# Tuning a nanobody against an ArsR family regulator

Our target was an ArsR family transcriptional regulator from Pseudomonadota.

Target sequence: MKNIENLYKSASKAETKLKSLANSNRLMLLCLLQDAPKDVSSLVTASGLSQSVVSQHLAKLKEADVVTADKEGKSIIYKITDPVTLSILSSLYLAYCYPN

Starting nanobody, numbered sequentially rather than by an antibody scheme: QVQLQESGGGLVQAGGSLRLSCAASGSISSIGAMGWYRQAPGKQRELVAVIFRRTEAYADSVKGRFTISRDNAKNTVYLQMDSLRPEDTAVYYCNALAKNPQIKLYWGQGTQVTVSS

The predicted pose of the binder on its target:
């Protein structure tokens, strides 16, 4: 009984994390941030998404503690800071992006 | 198969530094994320740091004190541990996620780090 209850609590935490990543635009932005921390304008240029779409998705990622936003000069720089997310991205990269 | 070998553990006084290394060998066609975990006696294994491509991230308990880095030419990951505290005492394990051709998670044997007060 207690082990099952703890399993459900762990599953709920995992569900929240996975839901934060379950969007192709958010996954694309995370792939771009893998290369380097970037501001919104750099992500717009690299992704081809509108600034409003990029900003909305970054806000969701920040709320989920997947990325942090830091002011550097006049720019706000986003960076992946969640090691669980990095591990998930690695699995997805190996499965879907890396040639067999 | 991929084999992981940790080294660099030992006994150090609080406030000191250690550098752990973990070399990957074997059938290394594709390695994704590499990481460091630790397990103190009687506790669950906990995540310390992960590096994947050009991004690294840390557990809150070590942020600012530990630095993970990777030498891709040597397939080696490092953990620089500064400002060590007695609560950092644990067996440190490295791991790697690799595809060959199935995706598997590989673990090293662990290296003991003991921080004396």
């Amino acid at each position: 009984m207690k082990n099952i209850e703890n399993l459900y609590k762990s599953a709920s935490k995992a569900e929240t994390k996975l839901k934060s990543l379950a969007n192709s635009n958010r996954l694309m932005l995370l792939c771009l941030l893998q290369d380097a921390p970037k501001d919104v304008s750099s992500l717009v240029t690299a992704s081809g998404l509108s600034q409003s779409v990029v900003s909305q998705h970054l806000a969701k990622l920040k709320e989920a503690d997947v990325v942090t936003a830091d002011k550097e000069g006049k720019s706000i720089i986003y960076k992946i800071t969640d090691p669980v997310t990095l591990s998930i991205l690695s699995s997805l990269y190996l499965a879907y992006c890396y040639p067999n | 198969q991929v084999q992981l070998q940790e080294s660099g553990g030992g006994l150090v006084q609080a406030g000191g530094s250690l550098r752990l290394s973990c070399a990957a060998s074997g059938s290394i066609s594709s390695i994704g994320a590499m990481g460091w975990y630790r397990q103190a006696p009687g506790k669950q294994r906990e995540l310390v740091a992960v590096i994947f491509r050009r991004t690294e991230a840390y557990a809150d308990s070590v942020k600012g004190r530990f630095t993970i880095s990777r030498d891709n030419a040597k397939n080696t990951v490092y953990l620089q541990m500064d400002s060590l505290r007695p609560e950092d005492t644990a067996v440190y394990y490295c791991n790697a996620l690799a595809k060959n051709p199935q995706i598997k998670l590989y673990w090293g044997q662990g290296t003991q780090v003991t921080v004396s007060s």

Every structure and binding outcome here came from computation, not experiment.

## CDR2 and its neighboring loops

We began with Ala57→Phe + Lys99→Ser + Ile103→Met. Predicted affinity for the target worsened sharply. The binder's Ala57 had rested against target Thr81, Asp82 and Pro83. Its Lys99 had hydrogen-bonded to the target's Leu94 backbone and Asn100, and its Ile103 had covered target Leu94 and Ala95. The variant could not be placed reliably, so the contacts could not tell us which edit mattered.

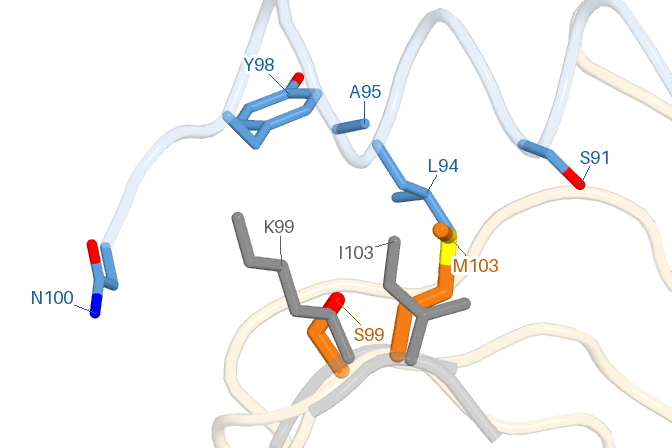
Ile103→Met and Lys99→Ser near target Leu94, Ala95 and Asn100, with old side chains gray, new ones orange and target residues blue. The close-ups each come from a single predicted structure, whose polar contacts are dashed; some don't hold up in repeat predictions, and the text doesn't count them.

Introduced into the starting nanobody, Ser30→Arg + Glu56→Asp improved predicted binding, and this became the parent sequence. Arg30 lay against target Tyr98, as serine had, and position 56 stayed peripheral. The binder's Arg53 reached target Tyr93, and its Lys99 bonded to the backbone of target Tyr98, although its Ser29 lost a bond to that tyrosine. The benefit may have been indirect.

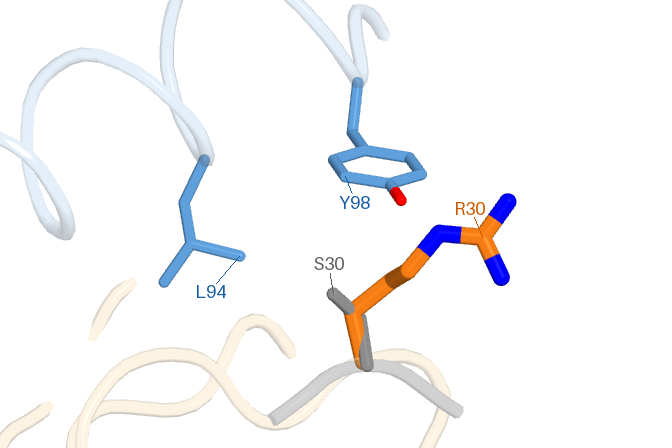
Ser30→Arg beside target Leu94 and Tyr98.

The Phe52→Gln + Ala57→Val variant underperformed the new parent sequence in predicted binding. The Phe52 ring had spanned target Gln34, Leu89, Ser90 and Tyr93. Glutamine offered Gln34 a hydrogen bond but gave up Leu89 and Tyr93, while Val57 exchanged target Asp82 for Leu86. Plausibly, the polar contact could not repay the lost hydrophobic coverage.

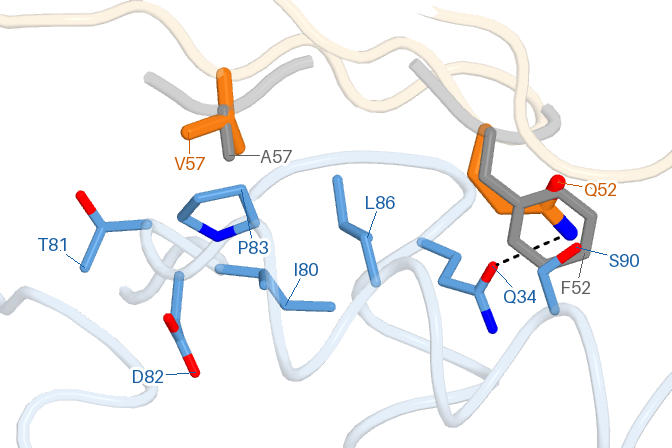
Ala57→Val and Phe52→Gln among target Gln34, Pro83, Leu86 and Ser90.

Next came Arg54→Asn + Ala57→Lys + Tyr58→Val. Predicted affinity worsened. Asn54 stayed against target Asp35, but without arginine's complementary charge. Lys57 hydrogen-bonded to target Thr81 while losing Asp82, and Val58 gave up the tyrosine's faint contacts with target Thr81 and Pro83.

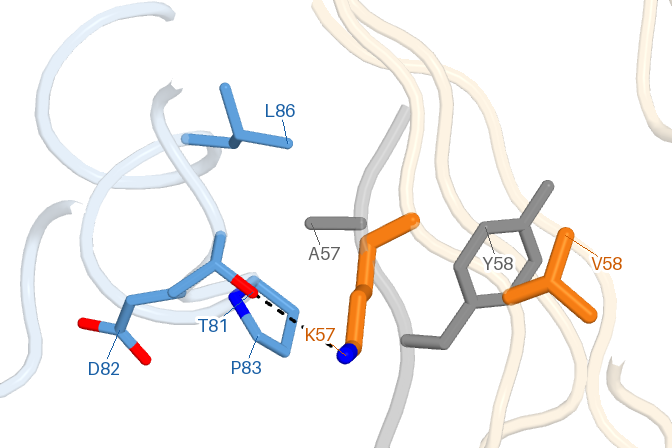
Ala57→Lys and Tyr58→Val near target Thr81, Asp82 and Pro83.

Introducing Ala57→Leu + Tyr58→Lys impaired modelled binding. Notice that leucine kept all of alanine's partners and added target Leu86, whereas Lys58 had no lasting partner. Perhaps position 57 had little room, or Tyr58 mattered beyond its light contact; this step could not separate those possibilities.

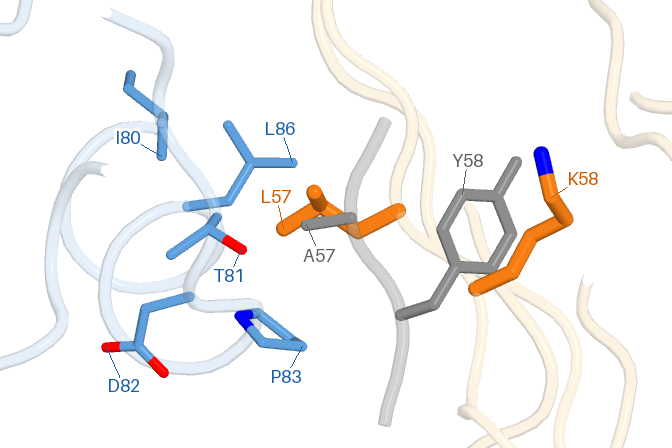
Ala57→Leu and Tyr58→Lys near target Thr81, Pro83 and Leu86.

## Along the target helix around Ser90

The Gly32→Ala + Tyr58→Trp + Leu97→Val variant fell far below the parent sequence in predicted binding. Ala32 settled onto target Ser90 and Leu94, and Trp58 remained marginal. The shorter Val97 only grazed target Ser90, Ser91 and Leu94, which leucine had covered, and the binder's Lys99 lost its bonds to the target backbone. That suggested a looser hold by CDR3.

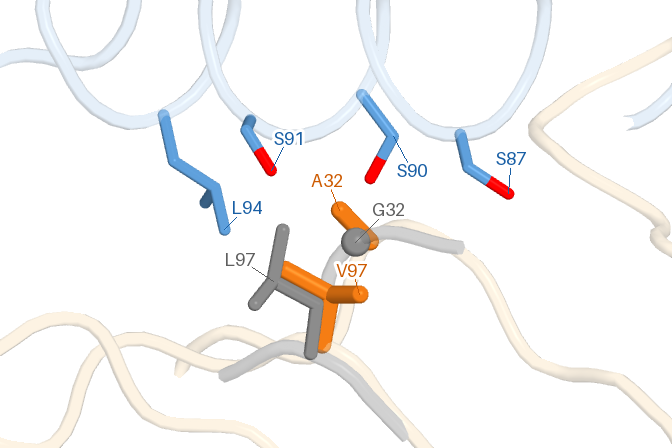
Leu97→Val and Gly32→Ala facing target Ser90, Ser91 and Leu94.

The next step was Ile103→Val + Leu105→Glu. Predicted affinity improved, and both edits entered the parent sequence. Valine still covered target Leu94 and Ala95, while position 105 had no steady partner before or after, so glutamate may have suited an exposed site. The binder's Arg30 gained a hydrogen bond to the target's Pro99 backbone, its Lys99 regained target Asn100, and its Leu97 shifted toward target Ser87.

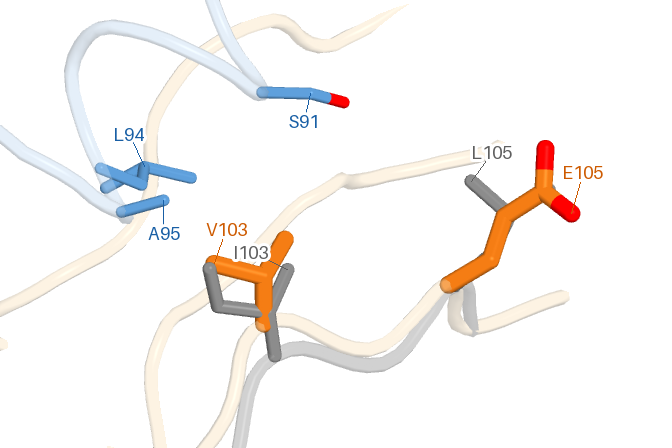
Ile103→Val and Leu105→Glu with target Ser91, Leu94 and Ala95.

In this background, Phe52→Ser + Thr55→Ile + Val103→Tyr severely impaired predicted binding. The edits removed the ring lying against target Gln34, Ser90 and Tyr93, replaced the threonine bonded to the Gln34 backbone, and added bulk beside target Leu94 and Ala95. Any of these could have hurt, but no trustworthy arrangement emerged for us to inspect.

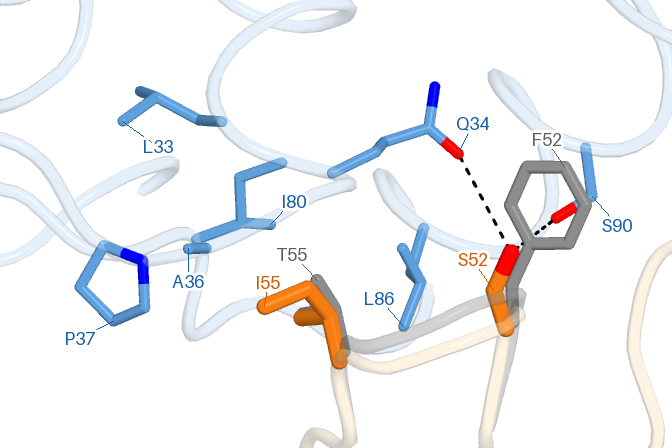
Thr55→Ile and Phe52→Ser near target Gln34, Leu86 and Ser90.

The Val50→Phe + Val103→His variant greatly underperformed the parent sequence in modelled binding. Phe50 extended beyond target Pro83 and Leu86 to Ser87 and Ser90, while the binder's Ala33 lost its backbone bond to that Ser90. His103 left target Leu94 and Ala95, merely brushing Ser91. The larger side chains may have unseated the loops.

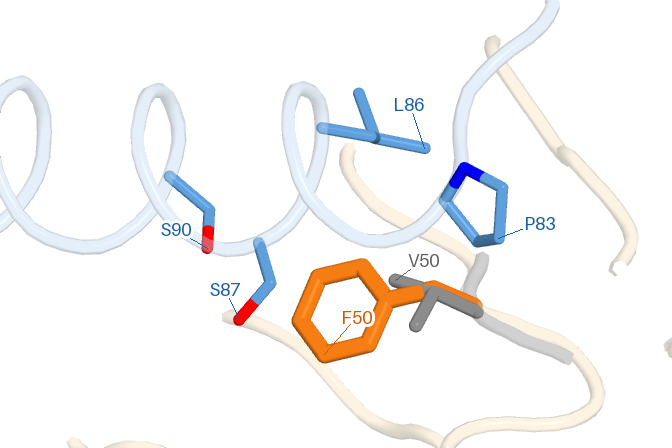
Val50→Phe against target Pro83, Leu86, Ser87 and Ser90.

## CDR1 and the target's C-terminal end

Then came Arg30→Asn + Arg54→Pro + Lys99→Arg. Computed affinity worsened. Asn30 no longer reached target Tyr98 or Pro99, and Arg99 held target Leu94 but lost the bond to Asn100. Pro54 still met target Asp35, though without a positive charge. A weaker grip on the target's tail was one reasonable reading.

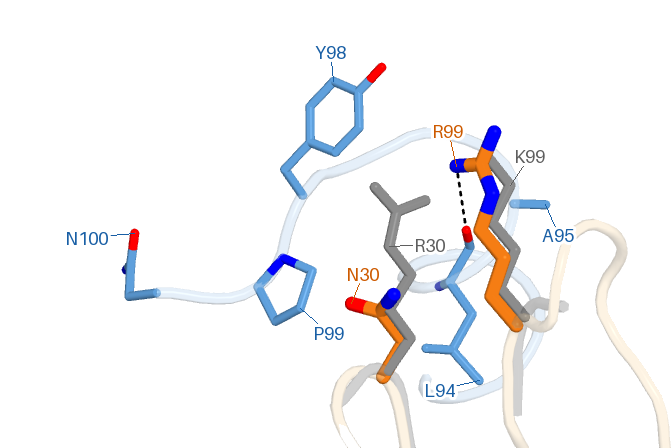
Lys99→Arg and Arg30→Asn near target Leu94, Tyr98, Pro99 and Asn100.

Introducing Gly32→Arg + Ala98→Phe had essentially no effect on predicted binding, and the parent sequence stayed as it was. Arg32 found no stable partner where glycine had skimmed the helix, and Phe98, like alanine, only grazed target Leu94. The binder's Ile31 took over from its Arg30 against target Tyr98, one of several shifts that may have cancelled out.

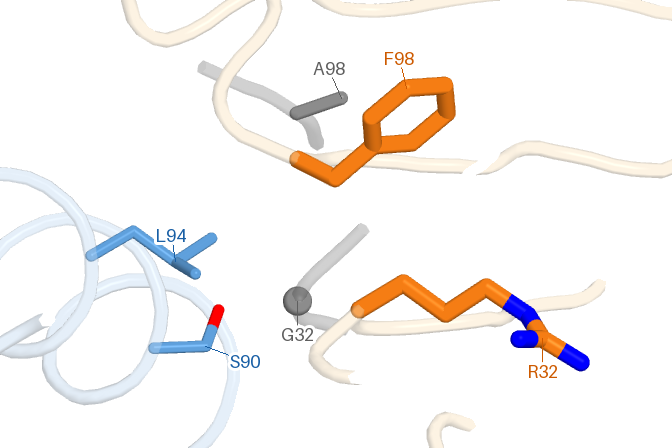
Gly32→Arg and Ala98→Phe with target Ser90 and Leu94.

The Gly32→Ala + Ala33→Arg + Arg54→His variant trailed the parent sequence in predicted binding. Ala32 met target Leu94, and Arg33 lay along target Ser87 and Ser90, hydrogen-bonding to the latter as alanine's backbone had. His54, however, largely withdrew from target Asp35. That loss, or crowding at the helix, may have outweighed the added contact.

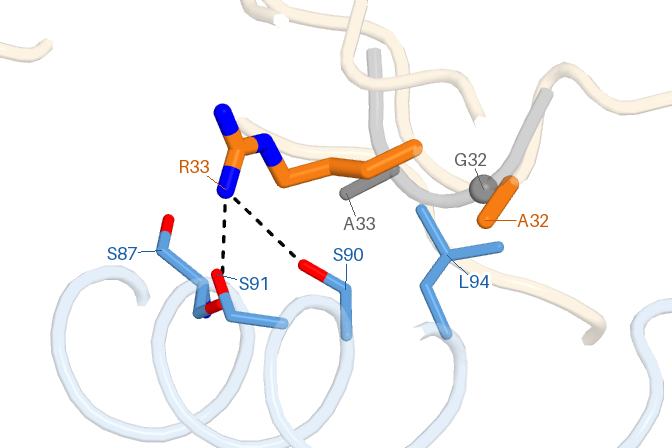
Ala33→Arg and Gly32→Ala beside target Ser87, Ser90 and Leu94.

## Around target Gln34 and Asp35

That brought us to Phe52→Leu + Asp56→Met + Lys99→Phe. Predicted affinity dropped steeply. Leu52 kept target Gln34 and Ser90 but traded Tyr93 for Leu86, and Met56 stayed peripheral. Phe99 scarcely reached target Leu94 and made none of lysine's hydrogen bonds. Hydrophobicity alone apparently could not replace the original shapes and bonds.

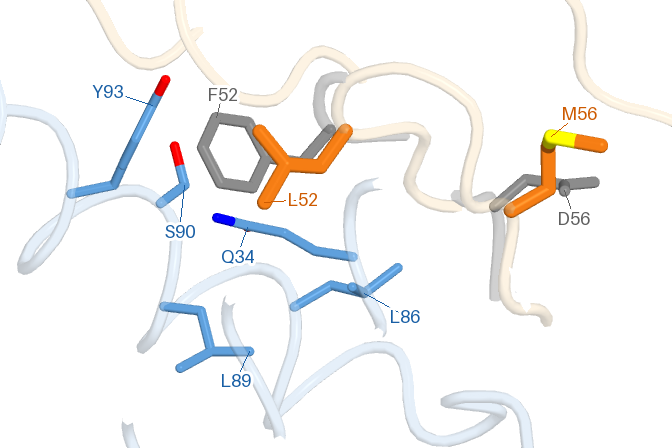
Phe52→Leu and Asp56→Met near target Gln34, Leu86, Ser90 and Tyr93.

Placed in the parent sequence, Thr55→Val + Tyr58→Ile strongly impaired predicted binding. Consider how small the first edit was: a methyl in place of a hydroxyl. Val55 still touched target Leu86 and Gln34, but the hydrogen bond to the Gln34 backbone vanished. Ile58 grazed the same residues as tyrosine. The missing bond was the likelier cause, though the edits were not separated.

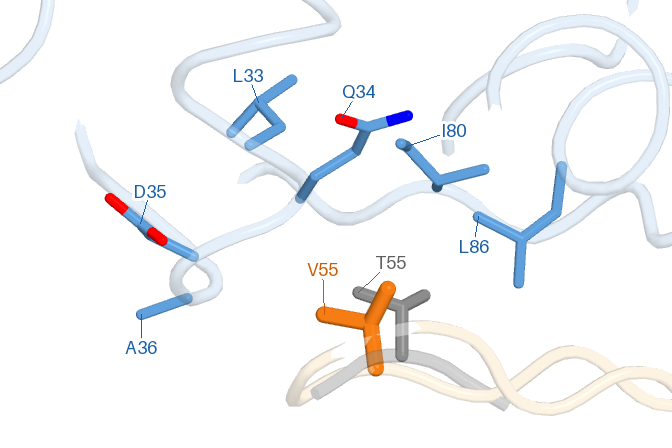
Thr55→Val beside target Gln34, Ile80 and Leu86.

The Arg54→Ser + Tyr58→Glu variant underperformed the parent sequence in computed binding. Serine hardly reached target Asp35, where arginine had rested, and Glu58 stayed at the fringe of target Thr81 and Pro83. Both edits made CDR2 more negative, which may have been unwelcome near target Asp35 and Asp82.

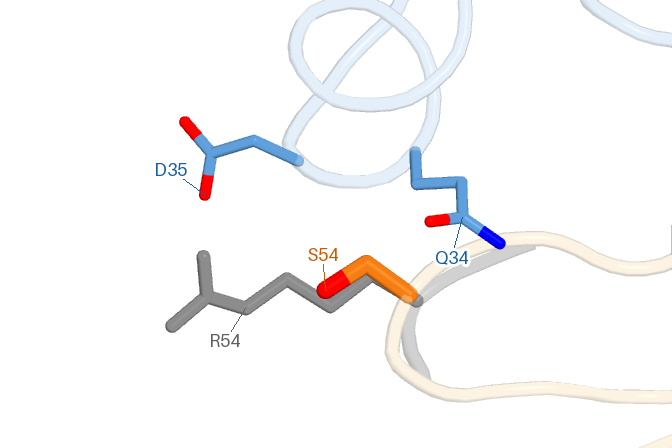
Arg54→Ser next to target Gln34 and Asp35.

## CDR3 and CDR2 across the helix

The following step was Leu97→Asn + Asn100→Gly + Lys104→Glu. Predicted affinity improved, and this became the parent sequence. Leu97 had leaned on target Ser87; asparagine instead hydrogen-bonded to target Ser90 and Ser91, including the Ser91 backbone. An amide seemed a good match for those hydroxyls. Binder positions 100 and 104 had no persistent contacts before or after, but might have contributed through loop shape or charge.

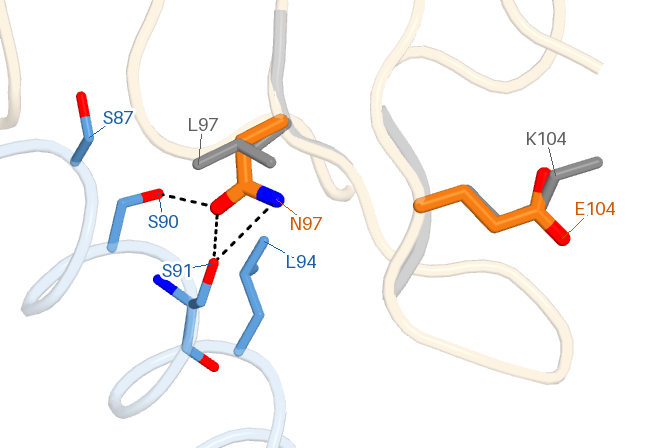
Leu97→Asn and Lys104→Glu with target Ser87, Ser90 and Ser91.

Added to that sequence, Thr55→Phe + Lys99→Val drastically impaired predicted binding. Phenylalanine had no hydroxyl to offer the target's Gln34 backbone, and valine lacked the long chain that had lain against target Leu94. Those remained chemical guesses, because the variant had no dependable placement.

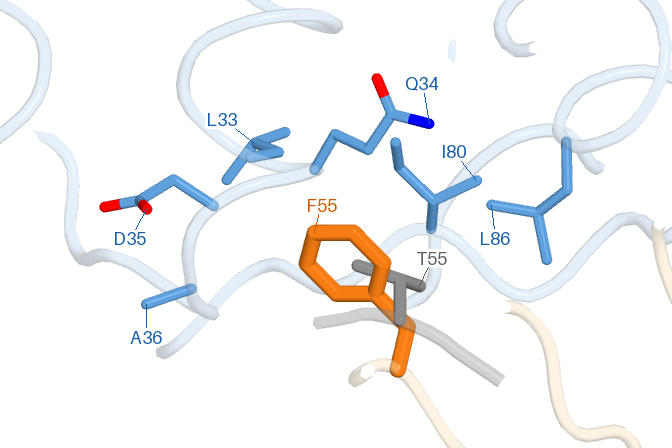
Thr55→Phe near target Gln34, Asp35 and Leu86.

The Arg30→Phe + Phe52→Gln + Ala98→Leu variant fell short of the parent sequence in predicted binding. Phe30 kept target Tyr98 and added Tyr93 and Leu94, Leu98 stayed marginal, and the binder's Asp56 gained a salt bridge to target Lys79. Yet Gln52 again surrendered target Leu89 and Tyr93, strengthening the case for an aromatic ring there.

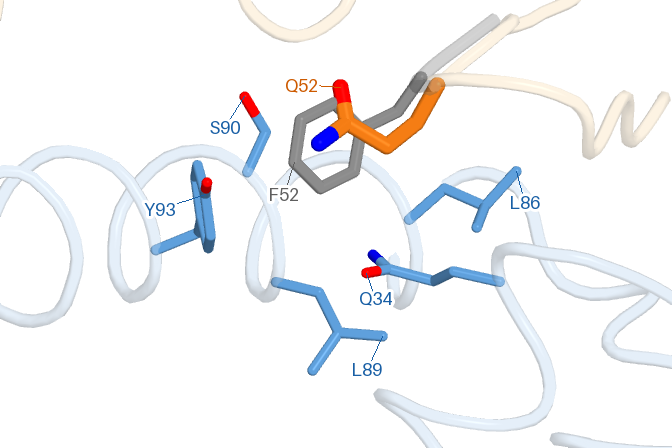
Phe52→Gln among target Gln34, Leu89, Ser90 and Tyr93.

## The whole interface

The best design carried Ser30→Arg + Glu56→Asp + Leu97→Asn + Asn100→Gly + Ile103→Val + Lys104→Glu + Leu105→Glu. It was predicted to bind far better than the starting nanobody, with a confidently modelled interface.

Final sequence: QVQLQESGGGLVQAGGSLRLSCAASGSISRIGAMGWYRQAPGKQRELVAVIFRRTDAYADSVKGRFTISRDNAKNTVYLQMDSLRPEDTAVYYCNANAKGPQVEEYWGQGTQVTVSS

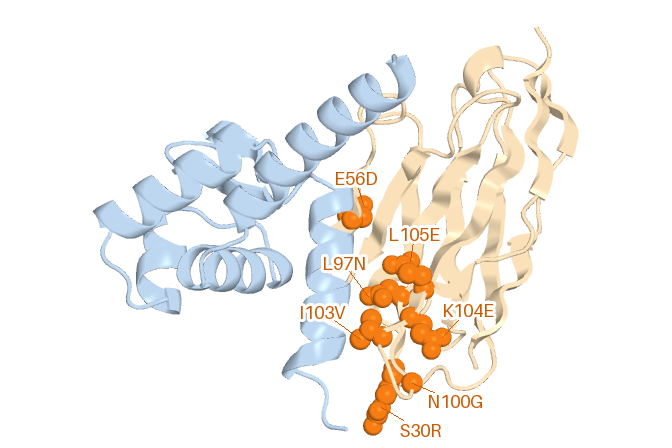
The final complex, with the target pale blue, the binder pale orange and side chains differing from the start as orange spheres.

So what did this target want? Edits always came in groups, so each preference was an inference. In CDR2, the predictions favored an aromatic Phe52 across target Gln34, Leu89, Ser90 and Tyr93, and a hydroxyl-bearing Thr55 at the Gln34 backbone. They favored compact Val50 and Ala57 against target Pro83 and Leu86, with framework Leu47 alongside.

Further along the helix, they favored a small Ala33 bonding through its backbone to target Ser90, a polar Asn97 facing target Ser90 and Ser91, and a modest hydrophobic Val103 against target Leu94 and Ala95. The binder's long Lys99 and Arg30 covered target Leu94 and Tyr98, respectively.

The predictions disfavored variants that added bulk at binder positions 50, 57 or 103, or replaced its Arg54, Tyr58 or Lys99. They also consistently disfavored losing the Phe52 ring or the Thr55 hydroxyl, even when new contacts appeared elsewhere.